# Editing a nanobody against an archaeal thioesterase

The target was a thioesterase from Thermoprotei, possibly one domain of a larger protein. Its site comprised strands and loops that mixed leucines with charged side chains.

Target sequence: MAMPFEARYRVYWHHTDGAGIAHFSRILAIVEQAEEDFYASKGLLHVHGRLPRREVYASFLYPLRRGDEVLVRIWADEVRRRAVRYRFEILNLTAGRKAAEGHVVAVCVDSEGGELKAVECPQEFVEAWKEA

Starting nanobody: QVQLVESGGGVVQAGGSLRLSCAASGSTFNIYYDAWYRQAPGNVRRLVAAIYGTDGSINYEDSVRGRFTISRDNAENTVSLQMNSLKPEDTAIYYCNVFHLSRDRGDSQFSWGQGTQVTVSS

In silico complex, binder last:
Amino acid sequence: MAMPFEARYRVYWHHTDGAGIAHFSRILAIVEQAEEDFYASKGLLHVHGRLPRREVYASFLYPLRRGDEVLVRIWADEVRRRAVRYRFEILNLTAGRKAAEGHVVAVCVDSEGGELKAVECPQEFVEAWKEA
Amino acid sequence: QVQLVESGGGVVQAGGSLRLSCAASGSTFNIYYDAWYRQAPGNVRRLVAAIYGTDGSINYEDSVRGRFTISRDNAENTVSLQMNSLKPEDTAIYYCNVFHLSRDRGDSQFSWGQGTQVTVSS
């Protein structure tokens, strides 16, 4: 049975604005950190750094404040030949509230010839996401 | 849904002890963590202590570390908070919380108790 990848993080000052609340772009960076940690856990870090995003959807439901502990969960919604669509949740454990949710579409590409072109995702990448 | 009932609150003098208990009932068994939160008058609710079901690790708010102990009894499906060396600043409504994961991905939720009052007098 497939299980979401989960990671815990602390919200630091550099995630926040002058009011001590995380900016939405920094919240998305936390999602990407969880994706990178997922790839590291599968020995796939060499794949991660060049996955352009075709789509990002996010709903922001509760603030993340400096010092909060959060749980990020990610799992595959759809694994395609050239892309993955994964969903995420961010839970503010300090407050006991769901803070954000959404999805990301990442595309496997080849930059040969100076152009980014969608290519078949590596088998290891596909297998890793099917487990999540 | 998990339903939670707290007990063990009351009035105690500074330096005293109380033990809070939280009984869980309901249809889910995939618990990520059990926790106690508290809310002092005029303040937001804050995490006090948690036990993570994934690895058994325990997290305490700094102000209670060494004085409070969270524990879980799986046979009785209860989580407890032993509170020693109580201070007036510990006065609050204490809430039991269970964060549980359903087998359906993306269906996770927090379940809250009704709260139990703890009052620490000087």
């Amino acid at each position: 049975m497939a299980m979401p990848f989960e990671a815990r993080y602390r919200v630091y000052w550099h995630h926040t604005d002058g009011a001590g609340i995380a900016h939405f772009s920094r919240i998305l960076a936390i999602v990407e950190q969880a994706e990178e940690d997922f790839y590291a856990s599968k020995g796939l870090l060499h794949v991660h750094g060049r996955l352009p995003r075709r789509e990002v959807y996010a709903s922001f439901l509760y603030p993340l404040r400096r010092g909060d502990e959060v749980l990020v969960r990610i799992w595959a919604d759809e694994v395609r030949r050239r892309a993955v669509r994964y969903r995420f949740e961010i839970l503010n454990l300090t407050a006991g509230r769901k803070a954000a949710e959404g999805h990301v579409v990442a595309v496997c590409v080849d930059s040969e010839g100076g152009e980014l072109k969608a290519v078949e995702c590596p088998q290891e990448f596909v297998e890793a996401w099917k487990e999540a | 849904q998990v339903q939670l009932v707290e007990s063990g609150g009351g009035v105690v003098q500074a330096g005293g002890s109380l033990r809070l208990s939280c009984a869980a009932s309901g249809s889910t068994f995939n618990i990520y963590y059990d926790a106690w939160y508290r809310q002092a008058p005029g303040n937001v609710r804050r995490l006090v202590a948690a036990i993570y079901g994934t690895d058994g690790s325990i997290n305490y708010e700094d102000s209670v570390r060494g004085r409070f102990t969270i524990s879980r009894d799986n046979a009785e499906n209860t989580v407890s908070l032993q509170m020693n060396s109580l201070k007036p600043e510990d006065t609050a409504i204490y809430y039991c919380n269970v964060f549980h994961l359903s087998r359906d991905r993306g269906d996770s939720q927090f379940s809250w108790g009704q709260g139990t009052q703890v009052t620490v007098s000087s």

No binder described here was made or assayed; structures and outcomes alike were computed. Numbering runs sequentially along each chain rather than by an antibody scheme.

At the start, the binder met target L71, L91 and L93 through its three variable loops (CDR1 to CDR3), while its framework lay against the target's L93 to G96 stretch. Each round edited the working design, meaning the best so far.

Round 1. Changing D to E at position 55 and F to S at position 99 was predicted to destabilize binding. In CDR2, D55 had no steady partner, while F99 in CDR3 rested on target L91. Small, polar serine probably covered that leucine poorly, though the variant could not be placed reliably.

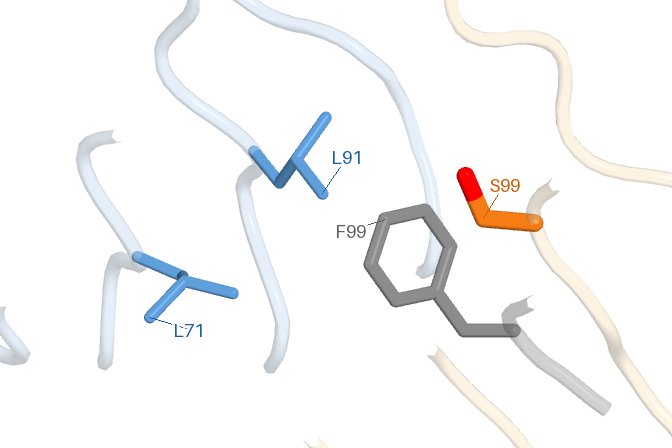
F to S at binder position 99 beside target L71 and L91, with the old side chain gray, the new one orange and target residues blue. The close-ups each come from a single predicted structure, whose polar contacts are dashed; the text follows the consensus of the predictions, so the two can differ.

Round 2. With D to H at position 107 and F to Y at position 110, the nanobody was predicted to bind worse. In CDR3, D107 had no lasting contact, but F110 lay against target L91, G96 and R97. Burying tyrosine's hydroxyl may have been costly, although no dependable pose emerged to show it.

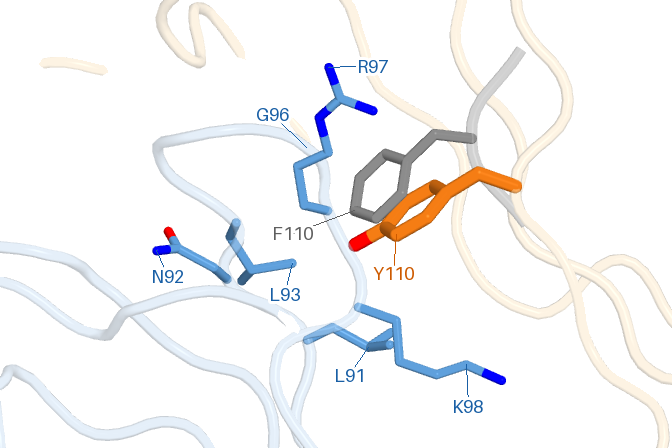
F to Y at binder position 110, near target L91, G96 and R97.

Round 3. S to D at position 57, with F to Y at position 110, was computed to be detrimental to binding. S57 in CDR2 had grazed target R8, which an acid might attract, but the new contacts were uncertain. A second loss involving tyrosine cast suspicion on it without isolating it.

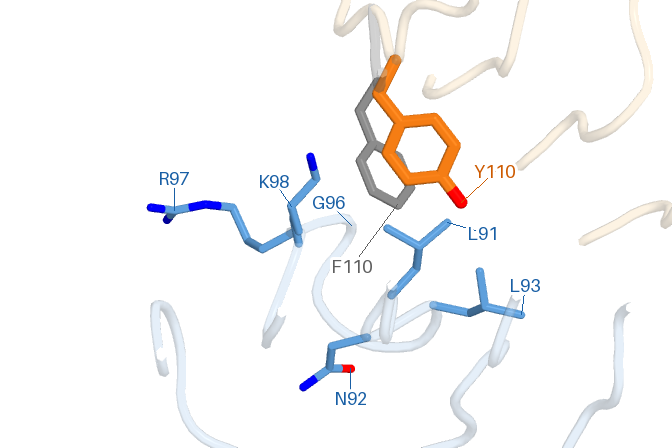
F to Y at binder position 110, laid onto the earlier pose near target L91, G96 and R97.

Round 4. For T to V at position 54 and F to G at position 110, the predicted verdict was destabilizing. T54 in CDR2 had only brushed target E6, whereas glycine removed the entire ring covering target L91. That seemed the likelier cause, though the pose was unresolved.

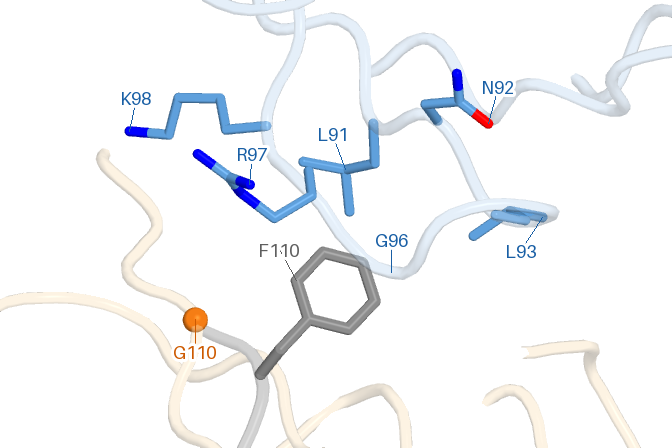
F to G at binder position 110, near target L91, G96 and R97.

Round 5. Y to D at position 52 and S to E at position 57 made modelled binding worse. Y52 in CDR2 had leaned on target R8 and L93. No reliable pose resulted; presumably acids near the arginine could not replace a broad aromatic surface.

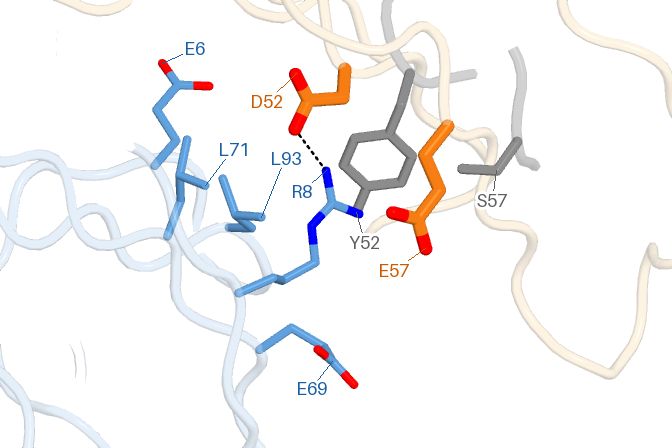
Y to D at binder position 52 and S to E at 57, near target R8, E69 and L93.

Round 6. F to L at position 99 and F to D at position 110 were predicted to harm binding. Both rings had touched target L91. Leucine remained hydrophobic, while aspartate would be costly to bury there, but with two edits and an uncertain pose neither could be blamed alone.

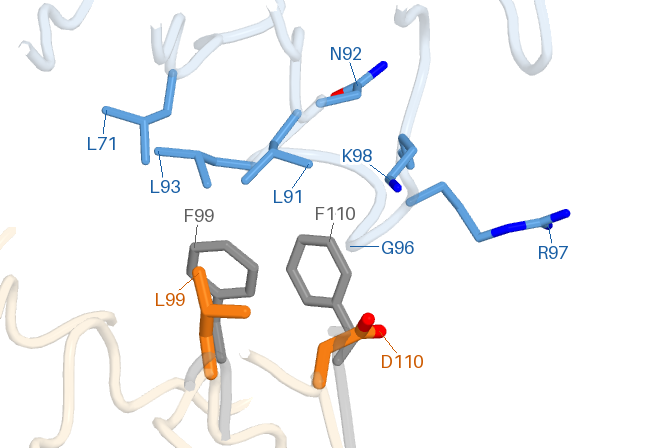
F to L at binder position 99 and F to D at 110, laid onto the earlier pose near target L91 and G96.

Round 7. N to V at position 59 and F to W at position 99 destabilized the modelled complex. Valine could not keep the hydrogen bond from N59 in CDR2 to target E69, and tryptophan may have crowded target L91. The variant's placement was too doubtful to check.

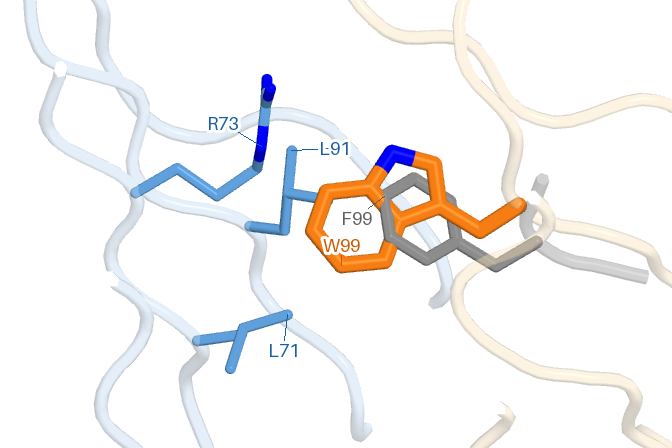
F to W at binder position 99, near target L71, R73 and L91.

Round 8. After R to Q at position 105 and G to I at position 106, the nanobody was expected to bind worse. Both CDR3 residues had skimmed target W75, and the glycine also target E89 and K98. Without a trustworthy new pose, these faint contacts did not explain the loss.

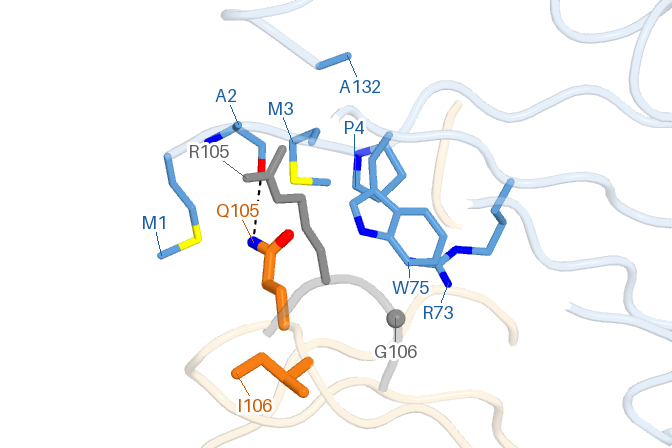
R to Q at binder position 105 and G to I at 106, near target A2, R73 and W75.

Round 9. Y to V at position 52 and D to G at position 55 were detrimental to predicted binding. Valine lacked the ring's reach toward target R8 and L93, and glycine may have loosened CDR2. The new contacts could not be established.

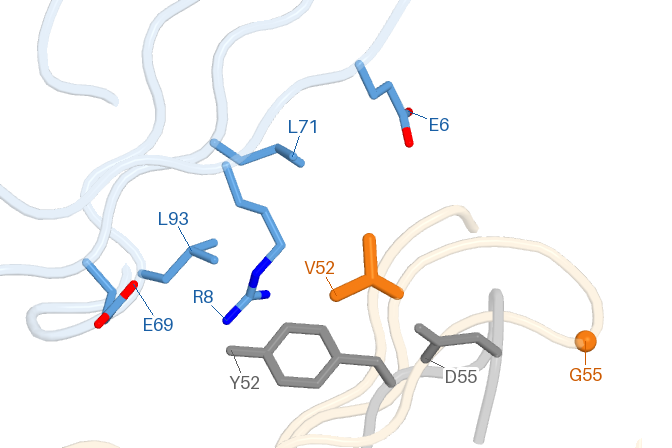
Y to V at binder position 52 and D to G at 55, near target E6, R8 and L93.

Round 10. L to F at position 101 and G to L at position 106 came out neutral for predicted binding. L101 in CDR3 had rested against target R73, but neither new residue held a contact. The pose shifted: binder T54 gained a hydrogen bond to target E6, while binder L47 and N59 lost theirs to target T94 and E69. The edits were not kept.

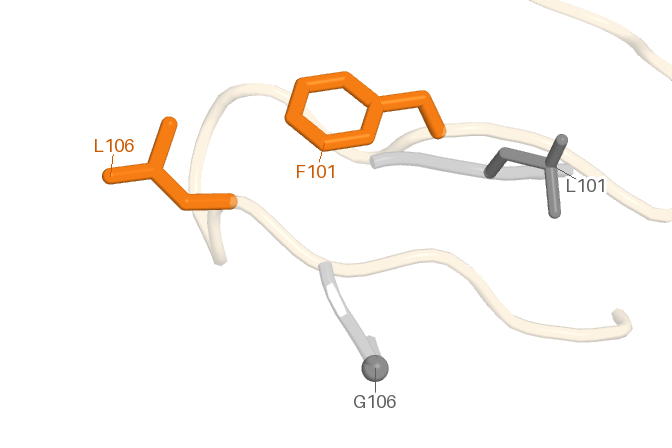
L to F at binder position 101 and G to L at 106, with the old binder laid onto the new pose and no target residue near enough to draw.

Round 11. R to Y at position 105 and S to Y at position 108 made computed binding worse. S108 in CDR3 had hydrogen-bonded to target E89, and binder R105 had grazed target W75. Tyrosine's hydroxyl perhaps reached too far to replace serine's, though no convincing pose was found.

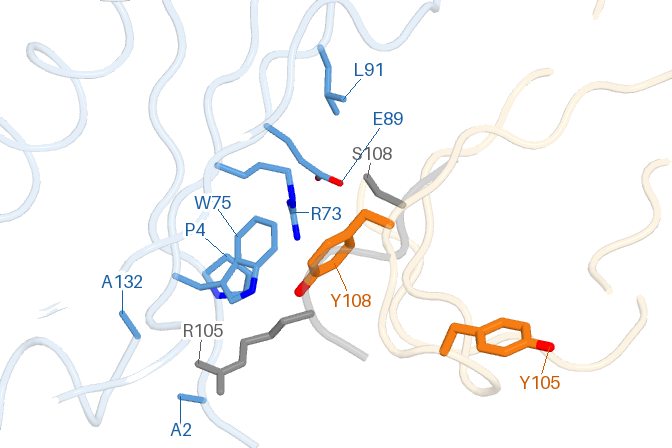
R to Y at binder position 105 and S to Y at 108, near target W75, E89 and L91.

Round 12. N to D at position 59 and D to E at position 107 were predicted to impair binding. The first put an acid where the binder had hydrogen-bonded to target E69, plausibly causing repulsion. The second lengthened a side chain without a steady partner. The pose remained unsettled.

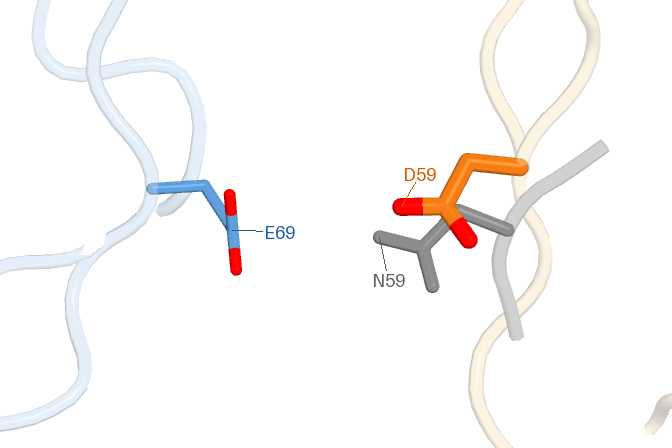
N to D at binder position 59, beside target E69.

Round 13. For N to S at position 59 and G to A at position 106, the computed verdict was neutral. The shorter serine lost the bond to target E69, while alanine's methyl met target W75 and binder Y32 reached target E6. These changes may have cancelled, and the starting nanobody remained the working design.

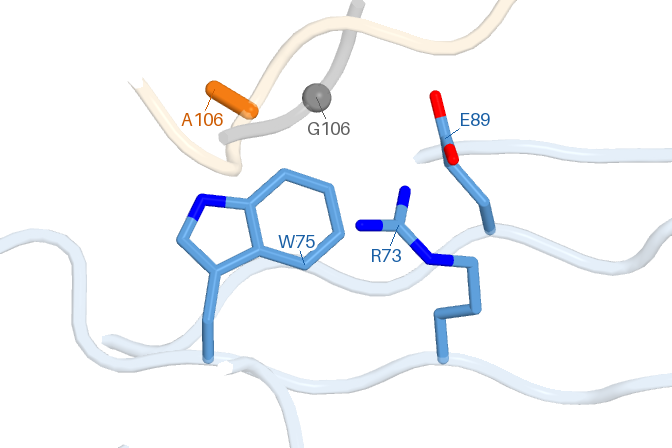
G to A at binder position 106, near target R73, W75 and E89.

Round 14. With Y to D at position 52 and T to H at position 54, the nanobody was predicted to bind worse. Histidine added bulk near target E6, and aspartate removed the ring against target R8 and L93. The pose was unreliable, but losing that ring had again accompanied a setback.

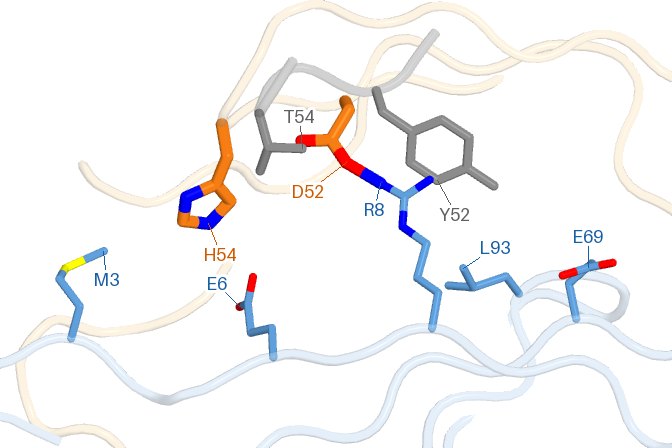
Y to D at binder position 52 and T to H at 54, near target E6, R8 and L93.

Round 15. Y to W at position 52 and S to Q at position 57 were predicted to be neutral for binding. Tryptophan preserved the contacts with target R8 and L93, suggesting another aromatic could serve, and glutamine, like serine, only brushed R8. Binder D55 gained a salt bridge to that arginine, while binder N59 lost its bond to target E69. Neither edit was retained.

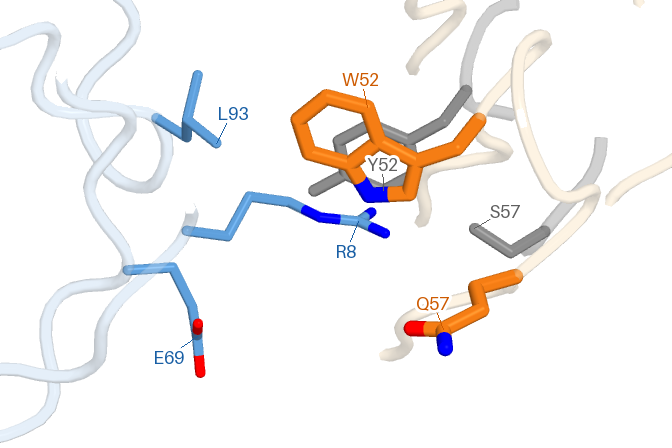
Y to W at binder position 52 and S to Q at 57, near target R8, E69 and L93.

Round 16. F to L at position 99 and G to S at position 106 were predicted to stabilize binding greatly. Leucine kept the contact with target L91, which binder S108 now also touched, while serine lost glycine's faint contacts. Leucine may have fitted more snugly, or serine may have restrained CDR3. These modest changes did not fully explain so large a gain, and neither edit was isolated. Both entered the working design.

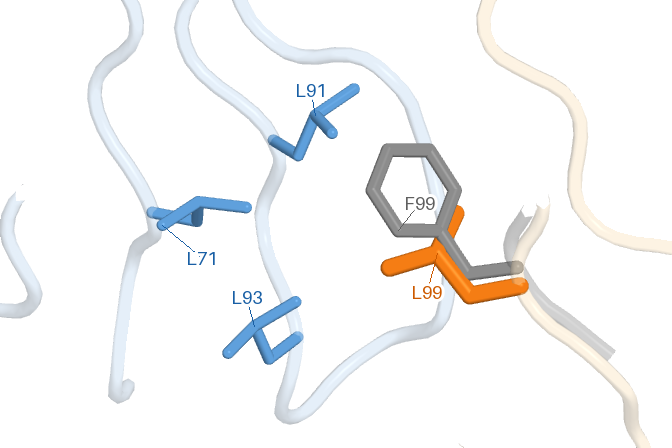
F to L at binder position 99, near target L71, L91 and L93.

Round 17. S to T at position 102 and R to K at position 105 made the new working design bind worse in the prediction. In CDR3, threonine lost serine's light touch on target R73. Arginine had by now settled against target W75; lysine kept that contact, reached target A2 and P4, and hydrogen-bonded to target W75 and A132. The added contacts left the decline unexplained, and both edits were dropped.

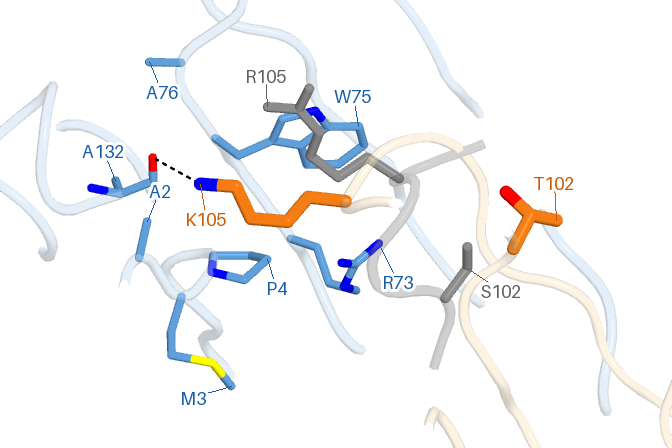
S to T at binder position 102 and R to K at 105, near target P4, R73, W75 and A132.

Round 18. Y to F at position 33 and N to F at position 59 were predicted to benefit binding. In CDR1, F33 stayed against target L93, perhaps suiting it better without a hydroxyl. Binder N59 had by then only grazed target E69, whereas F59 lay against it. Binder L47 also reached target L93, and binder T54 settled against target E6 with a hydrogen bond. Both edits were kept, their contributions unseparated.

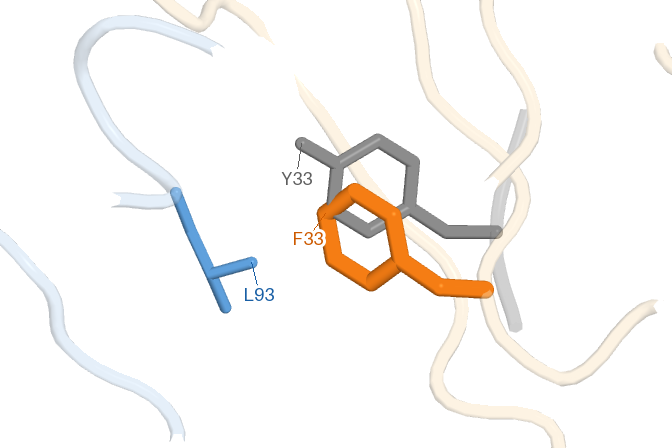
Y to F at binder position 33, beside target L93.

The best design overall combined Y to F at position 33, N to F at position 59, F to L at position 99 and G to S at position 106. It was predicted to bind far better than the start, with moderate confidence in its interface.

Final nanobody: QVQLVESGGGVVQAGGSLRLSCAASGSTFNIYFDAWYRQAPGNVRRLVAAIYGTDGSIFYEDSVRGRFTISRDNAENTVSLQMNSLKPEDTAIYYCNVLHLSRDRSDSQFSWGQGTQVTVSS

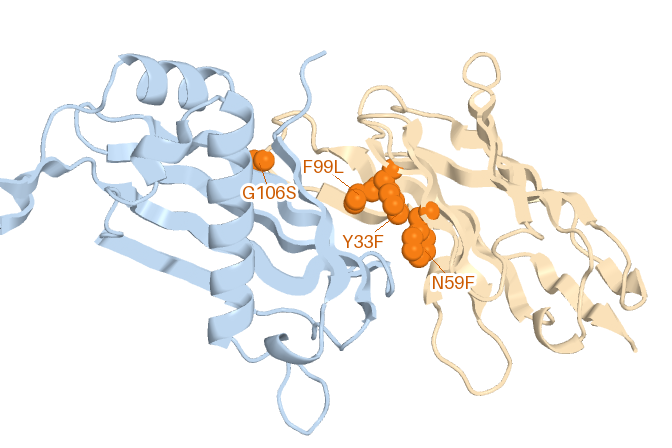
The whole final complex, with the target pale blue, the binder pale orange and side chains differing from the start as orange spheres.

The predictions favored hydrophobic cover for target L91 and L93: on the binder, leucine at 99, phenylalanine at 33 and 110, and an aromatic at 52. Framework Y37, L47 and W112 held the target's L93 to G96 stretch, while binder Y32, L101 and F59 lay against target L71, R73 and E69, respectively.

Around that core, the predictions favored short polar partners. Binder T54 bonded to target E6, binder D55 and S57 to target R8, and binder S108 to target R73 and E89, with serine also present at binder position 106. Although all evidence came from paired edits, it argued against removing the binder's ring at 52, replacing its F110, or placing serine or tryptophan at 99, aspartate at 59 or tyrosine at 108. Extra contacts alone did not ensure better predicted binding.